# Mutating a nanobody against a Thermocladium ArnR1-like protein

The target was the ArnR1-like winged helix-turn-helix domain-containing protein from Thermocladium.

Target sequence: MRDSKKKRSRIEIIADILKYLDNNGCSRPTRMSTALNLSYDKLMDYVKELAAKGMIETNIEGICITSRGLQFLREYIRWSSFAKSFGIDI

Starting nanobody, numbered sequentially rather than by an antibody scheme: QVQLVESGGGLVQAGGSLRLSCAASGSGFSLNVVGWYRQAPGKQRELVAAIFSNGLAMYADSVKGRFTLSRDNAKNTVYLQMNSLKPEDTAVYYCNVYVDEEYWGQGTQVTVSS

Here is the predicted structure of the unmutated complex.
């Protein structure tokens, strides 16, 4: 018997990263990796993508959410509750 | 108010391609999530793909790798490129914009013959 939990989609992982940063402020990758249950390498792949889209930035204080990241997070939260009725798991 | 018009549907052989368009008029389109949904006869409407205002997109597992969303905010238009079409993709395709309420187009028929 295989007991499995559903894997997070890519968009769910992105939202989790942004929620973490919104809640905790600028953060170091190692703490984020543990808290978000992502390998360091996978987390940094997302960080590269999100930074390229202007949703996060990296500076002396760590990885930080931007106003564009907050805007996306708000958009995602509103849409995700509507989308669940159509079989999207989030 | 937002008005949505889908186009680009039609009959195509399995393995073929179609490009659907969703053109919007009204305020707020460029700042909102646009989704493509489909409904086959006797089935519930299901999400196919969605694109966020920043261009980030997501896809249902059944179409991932075959379908590509893009948006042109200057034209208030979203495109669904459908490649490697299968008979299972046969459905009426609807675009949708979600703001604080949902707005739907009239739908466009896609028929994939085997």
């Amino acid at each position: 018997m295989r007991d499995s939990k559903k894997k997070r989609s890519r968009i769910e992982i992105i939202a989790d990263i942004l929620k973490y940063l919104d809640n905790n402020g600028c953060s170091r990758p190692t703490r984020m990796s543990t808290a978000l249950n992502l390998s360091y390498d996978k987390l940094m792949d997302y960080v590269k993508e999100l930074a390229a889209k202007g949703m996060i930035e990296t500076n002396i204080e760590g990885i930080c959410i931007t106003s564009r990241g907050l805007q996306f997070l708000r958009e995602y939260i509103r849409w995700s509750s509507f989308a669940k009725s159509f079989g999207i798991d989030i | 108010q937002v008005q949505l018009v889908e186009s680009g549907g039609g009959l195509v052989q399995a393995g073929g391609s179609l490009r659907l368009s969703c053109a919007a008029s009204g305020s707020g389109f460029s700042l909102n999530v646009v989704g493509w949904y489909r409904q086959a006869p006797g089935k519930q409407r299901e999400l196919v793909a969605a694109i966020f205002s920043n261009g980030l997109a997501m896809y249902a597992d059944s179409v991932k790798g075959r379908f590509t969303l893009s948006r042109d905010n200057a034209k208030n238009t979203v495109y669904l490129q459908m490649n490697s079409l299968k008979p299972e993709d046969t459905a009426v395709y609807y675009c949708n914009v979600y703001v604080d309420e949902e707005y739907w187009g009239q739908g466009t028929q896609v028929t994939v013959s085997s």

Every structure and binding outcome here was computed, not measured.

1. The A50T/E102P variant was predicted to bind far less tightly than the starting nanobody, which remained the parent sequence. Binder Ala50 in CDR2 had rested against target Trp79, and binder Glu102 in CDR3 against target Phe82. The variant had no reliable pose. A hydroxyl beside the tryptophan or a proline constraining CDR3 could have been responsible.

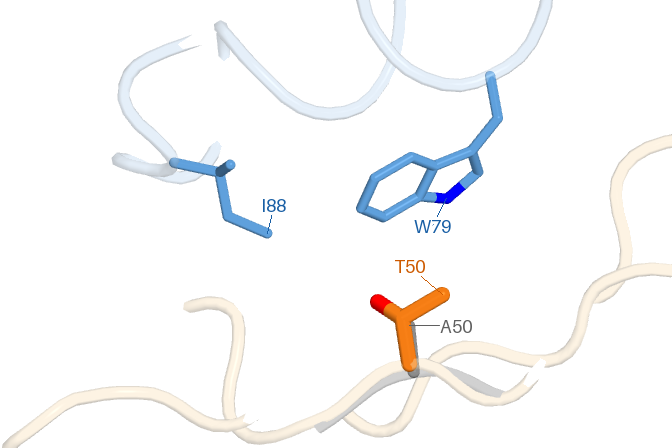
A50T overlaid on the parent's pose near target Trp79 and Ile88, with the old side chain gray, the new one orange and target residues blue. Here and below, any dashes link polar atoms that lie close in one sampled model; the discussion ignores those that don't recur across predictions.

2. L31F/F52Y was annotated as strongly reducing predicted affinity. Binder Leu31 in CDR1 had only grazed target Glu75, whereas binder Phe52 in CDR2 had nestled among target Ile11, Phe72, Glu75, Tyr76 and Trp79. The variant could not be placed confidently. That largely nonpolar pocket may not accommodate tyrosine's hydroxyl, although L31F could also have contributed.

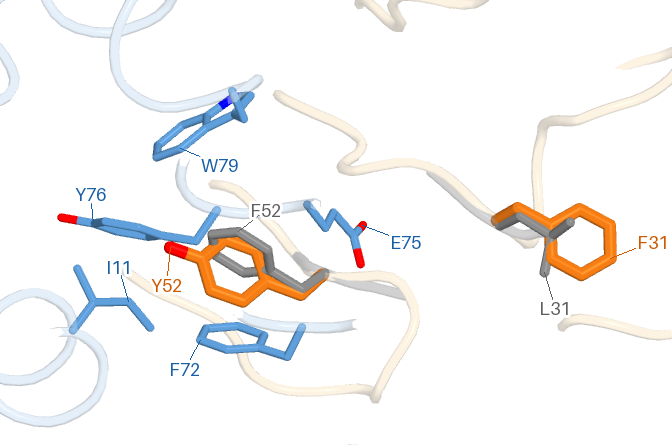
F52Y and L31F overlaid on the parent's pose, with target Ile11, Phe72, Glu75, Tyr76 and Trp79.

3. The V33I/D100L variant was compared with the parent sequence, and its modelled binding was judged far worse. Binder Val33 in CDR1 had touched target Glu75 and Trp79, with a backbone hydrogen bond to the glutamate. Binder Asp100 in CDR3 had no steady partner. No dependable pose emerged, so crowding by the larger isoleucine remained only a possible explanation.

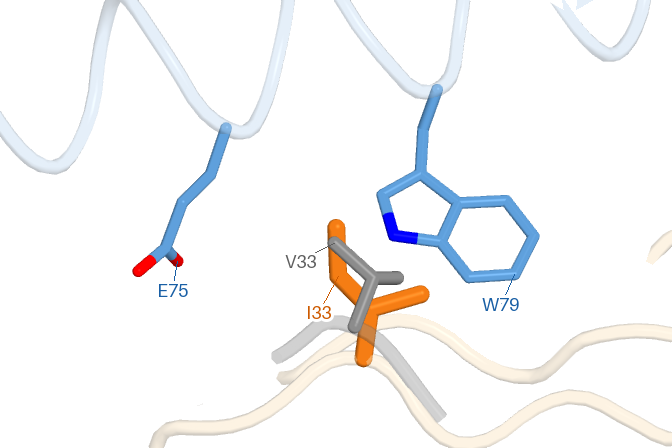
V33I beside target Glu75 and Trp79.

4. N54E was predicted to be highly detrimental to binding. Binder Asn54 in CDR2 had lightly brushed target Met55 and Phe72, and with glutamate there the complex had no convincing arrangement. A negative charge is costly to pull out of water, and probably suited these hydrophobic neighbors poorly.

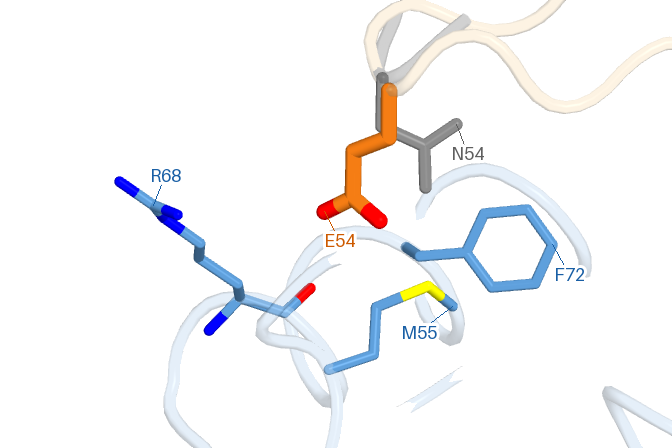
N54E overlaid on the parent's pose, near target Met55, Arg68 and Phe72.

5. The N54V variant was expected to bind more tightly, and it became the parent sequence. Where asparagine had hardly reached the target, binder Val54 lay against target Met55, Arg68 and Phe72 and made a backbone hydrogen bond to the arginine. A compact, nonpolar side chain apparently matched this patch better. Binder Ser53 also gained a hydrogen bond to target Gln71, and binder Asp100 a salt bridge to target Arg78, while binder Val33 lost its backbone bond to target Glu75.

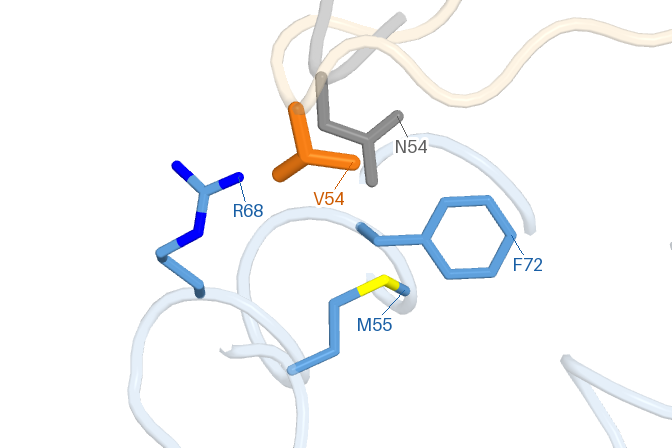
N54V with target Met55, Arg68 and Phe72.

6. V54D/L56I was labelled as sharply lowering predicted affinity. In the parent, binder Leu56 in CDR2 had contacted target Ile14, Lys53, Met55 and Phe72. The variant adopted a different pose, in which binder Asp54 touched target Leu70 and formed a salt bridge with target Arg74, which binder Ile56 also met. Together with N54E, this suggested that an acid at position 54 fitted the original site badly, though L56I may have shared the blame.

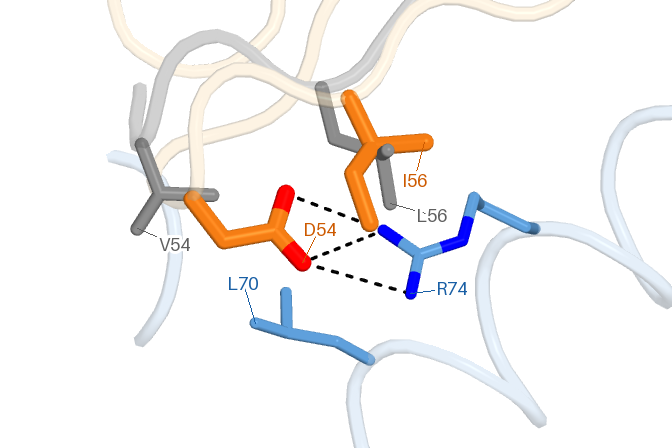
L56I and V54D near target Leu70 and Arg74, with the parent overlaid on the new pose.

7. Set against the parent sequence, N96T was judged worse in computed binding. Binder Asn96 in CDR3 had leaned on target Phe82, but threonine, which branches closer to the backbone, scarcely reached the ring. That looser fit may explain the decline. Elsewhere, binder Tyr98 lost contact with target Trp79, and binder Tyr37 picked up target Ile88.

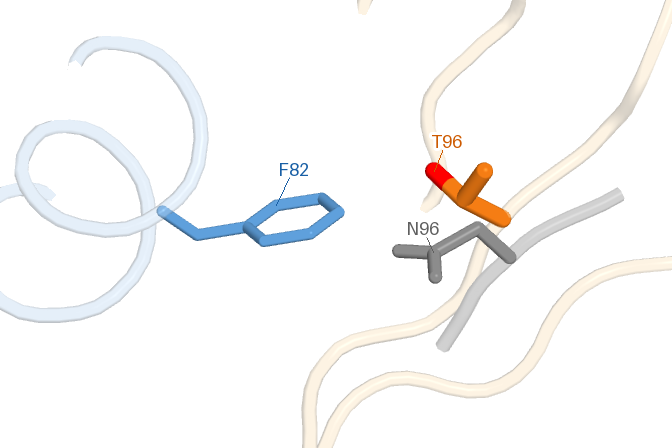
N96T next to target Phe82.

8. F52I was modelled as very damaging to binding. It removed the binder's aromatic ring from the pocket lined by target Ile11, Phe72, Glu75, Tyr76 and Trp79, leaving no trustworthy pose. Since isoleucine is also hydrophobic, this single mutation suggested that the pocket needed phenylalanine's reach and flat shape as well.

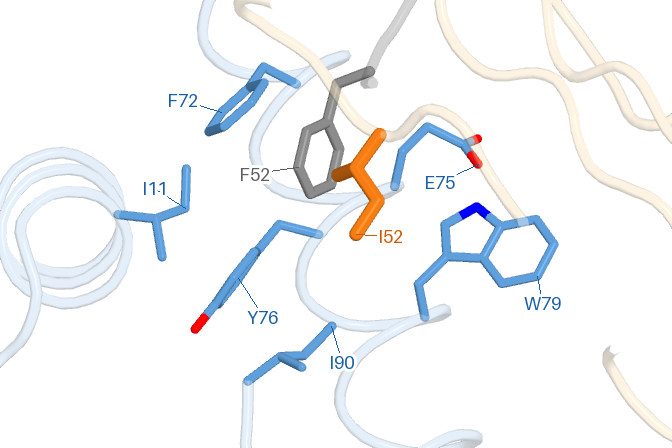
F52I among target Ile11, Phe72, Glu75, Tyr76, Trp79 and Ile90.

9. The A57T/N96W variant was predicted to bind about as well as the parent sequence and was not kept. Binder position 57 in CDR2 only skimmed target Arg10 with either side chain. Binder Trp96 retained target Phe82 and reached target Trp79, but binder Tyr98 lost both, so one ring may simply have replaced another. Binder Val33 regained its backbone bond to target Glu75, while binder Ser53 lost its bond to target Gln71.

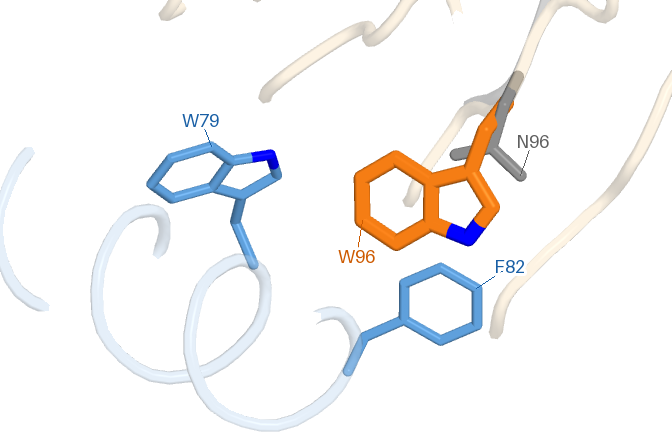
N96W with target Trp79 and Phe82.

10. A50V was annotated as roughly neutral for predicted affinity, leaving the parent sequence unchanged. Valine at binder position 50 met target Trp79 just as alanine had, while binder Tyr98 lost touch with that tryptophan. There seemed to be room for a slightly larger nonpolar side chain, but no reward for it.

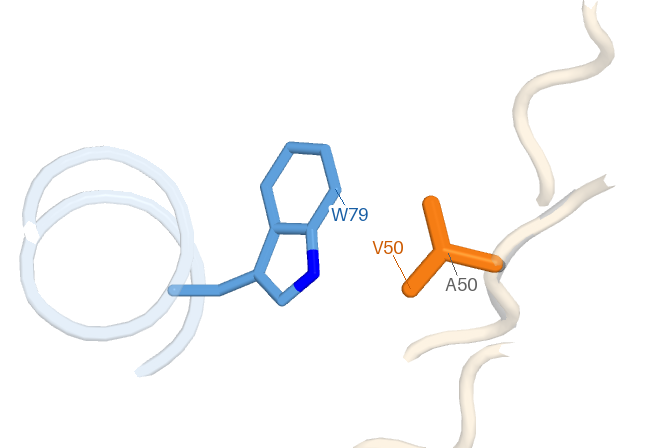
A50V beside target Trp79.

11. When F52V/E102V was assessed against the parent sequence, its modelled binding came out far worse. Binder Phe52 had occupied the target's aromatic pocket and binder Glu102 had touched target Phe82, but the variant's placement was too uncertain to assign contacts. Given F52I, an underfilled pocket was a plausible cause, although E102V was not tested alone.

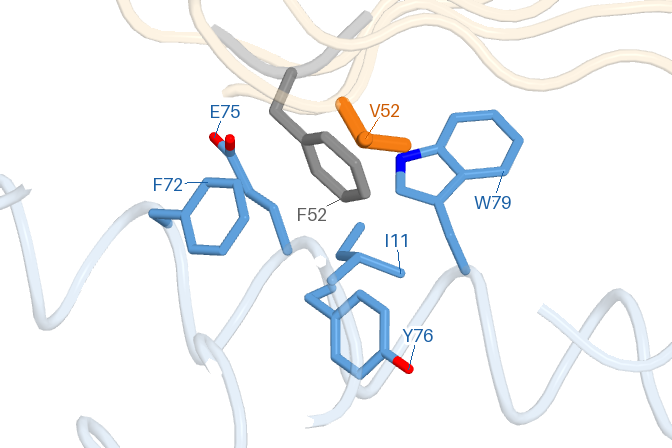
F52V among target Ile11, Phe72, Glu75, Tyr76 and Trp79.

12. N96L was predicted to be detrimental to binding. Binder Leu96 still lay against target Phe82, but binder Tyr98 lost target Trp79 and binder Asp100 lost its salt bridge to target Arg78. The Tyr98 loss had also occurred in neutral variants, so it was not a sufficient explanation. The missing salt bridge may have mattered.

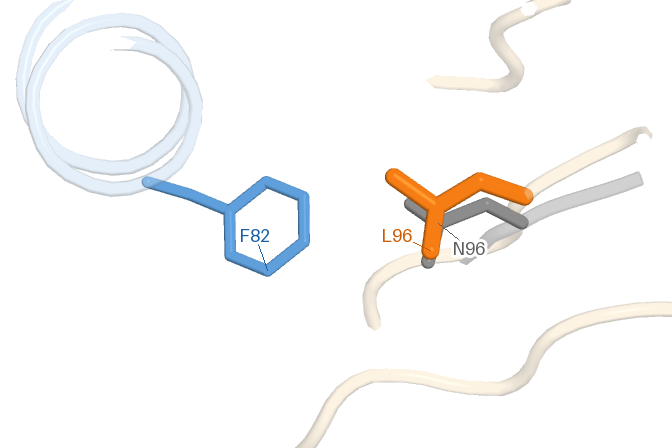
N96L next to target Phe82.

13. The L56F/M58F variant was expected to bind more tightly, and both CDR2 mutations joined N54V in the parent sequence. Binder Phe56 kept leucine's contacts with target Ile14, Lys53, Met55 and Phe72 and added target Leu50. Binder Met58 had touched target Ile11 and Trp79, whereas phenylalanine spanned target Arg10, Ile11, Ile14, Phe72 and Ile90. The broader rings probably covered this hydrophobic surface more fully, though neither could be credited alone. Binder Leu47 also gained target Ile90. As possible costs, binder Val54 lost target Phe72, and binder Lys64 approached the likewise positive target Arg10.

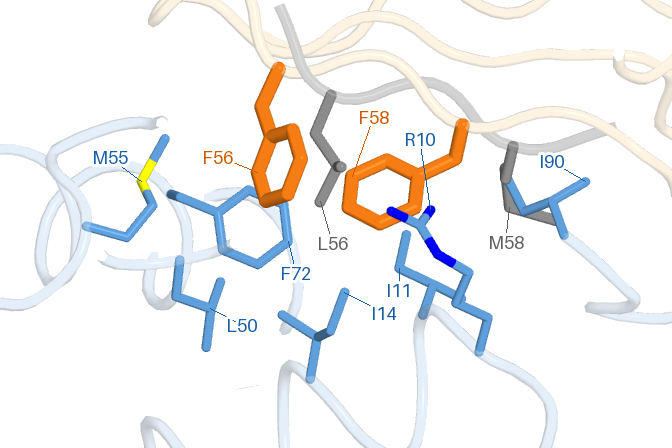
L56F and M58F with target Arg10, Ile11, Ile14, Leu50, Met55, Phe72 and Ile90.

14. F56Y/Y98N was classed as reducing predicted affinity. Binder Tyr56 gained target Ile11 but gave up target Leu50 and Met55, perhaps because its hydroxyl fitted poorly near them. In CDR3, binder Tyr98 had stretched across target Arg78, Trp79 and Phe82, and the smaller asparagine retained only the last. Either loss of packing could have contributed.

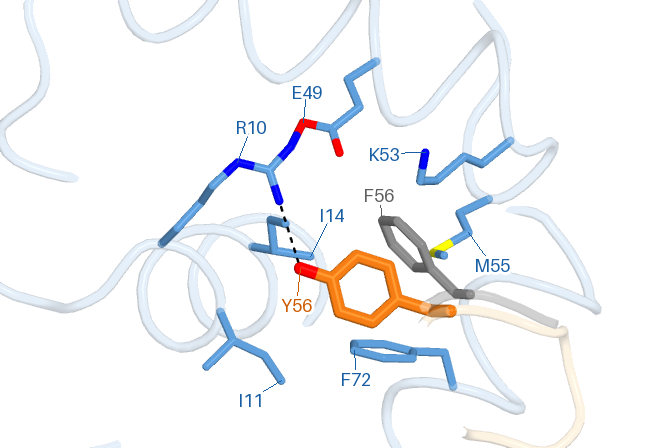
F56Y with nearby target residues including Ile11, Ile14, Lys53, Met55 and Phe72.

15. Compared with the parent sequence, F58V/E102W was judged far worse in computed binding. Binder Val58 reached only target Ile11 and Trp79, giving up target Arg10, Ile14, Phe72 and Ile90. Binder Trp102 kept target Phe82 and added target Arg78 and Trp79, while the binder's framework Tyr37 left target Phe86 and hydrogen-bonded to target Trp79. The lost ring at 58 may have been costly, or the bulky tryptophan may have disturbed its neighbors.

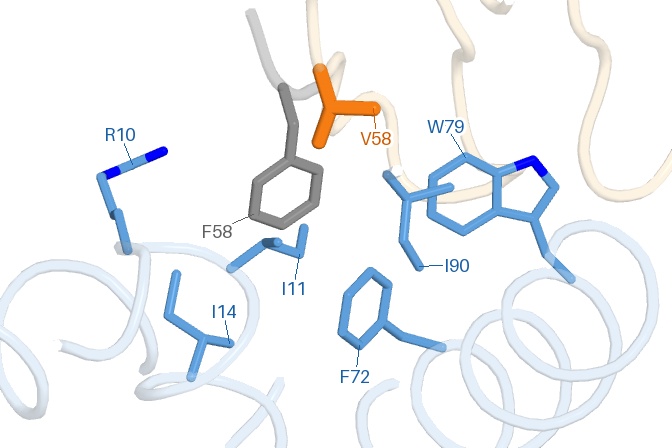
F58V with target Arg10, Ile11, Ile14, Phe72, Trp79 and Ile90.

16. F52L/Y98F was predicted to be highly detrimental to binding. Binder Leu52 still touched target Phe72 and Tyr76 but no longer reached target Ile11, Glu75 or Trp79. Binder Phe98 preserved tyrosine's contacts with target Arg78, Trp79 and Phe82. This pointed to incomplete filling at position 52 as the likelier cause, though the mutations were not separated.

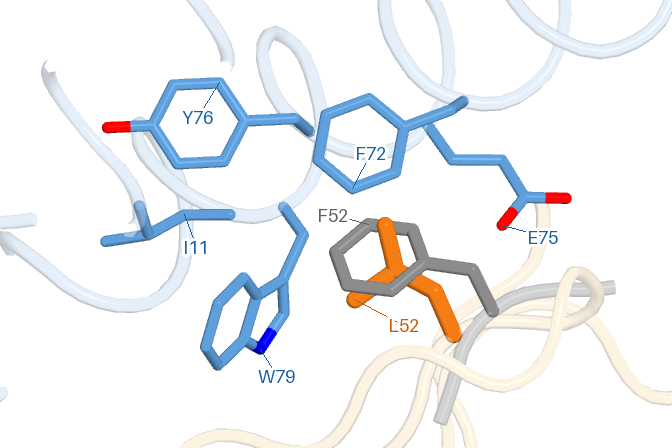
F52L among target Ile11, Phe72, Glu75, Tyr76 and Trp79.

The best design was variant 13, carrying N54V/L56F/M58F. Its interface was modelled with confidence, and its predicted binding was far better than that of the starting nanobody.

Final sequence: QVQLVESGGGLVQAGGSLRLSCAASGSGFSLNVVGWYRQAPGKQRELVAAIFSVGFAFYADSVKGRFTLSRDNAKNTVYLQMNSLKPEDTAVYYCNVYVDEEYWGQGTQVTVSS

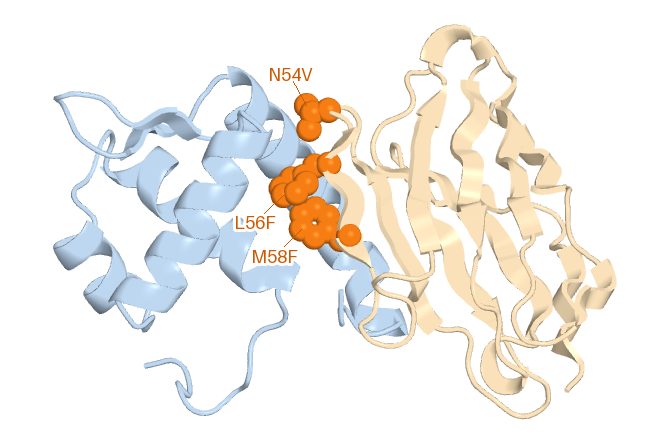
The final complex, with the target pale blue, the binder pale orange and the N54V, L56F and M58F side chains as orange spheres.

For this target, the predictions favored a hydrophobic CDR2 built around binder Phe52, seated among target Ile11, Phe72, Tyr76 and Trp79. Every variant with tyrosine, isoleucine, valine or leucine there fared far worse, although only isoleucine was tested alone. They also favored valine at binder position 54, beside target Met55, and paired phenylalanines at 56 and 58, covering the surface around target Ile14 and Phe72. Binder Ser53 supplied hydrogen bonds to target Gln71 and Glu75.

Beyond that patch, the predictions favored keeping the existing contacts: binder Val33 and a small nonpolar residue at 50 against target Trp79, and binder Asn96, Tyr98 and Glu102 around target Phe82. The binder's framework Tyr37, Arg45 and Trp104 met target Phe86 but were never varied. The changes to avoid were replacing Phe52, placing an acid at binder position 54, and putting threonine or leucine at 96. Paired mutations also argued, less certainly, against tyrosine at 56 and valine at 58.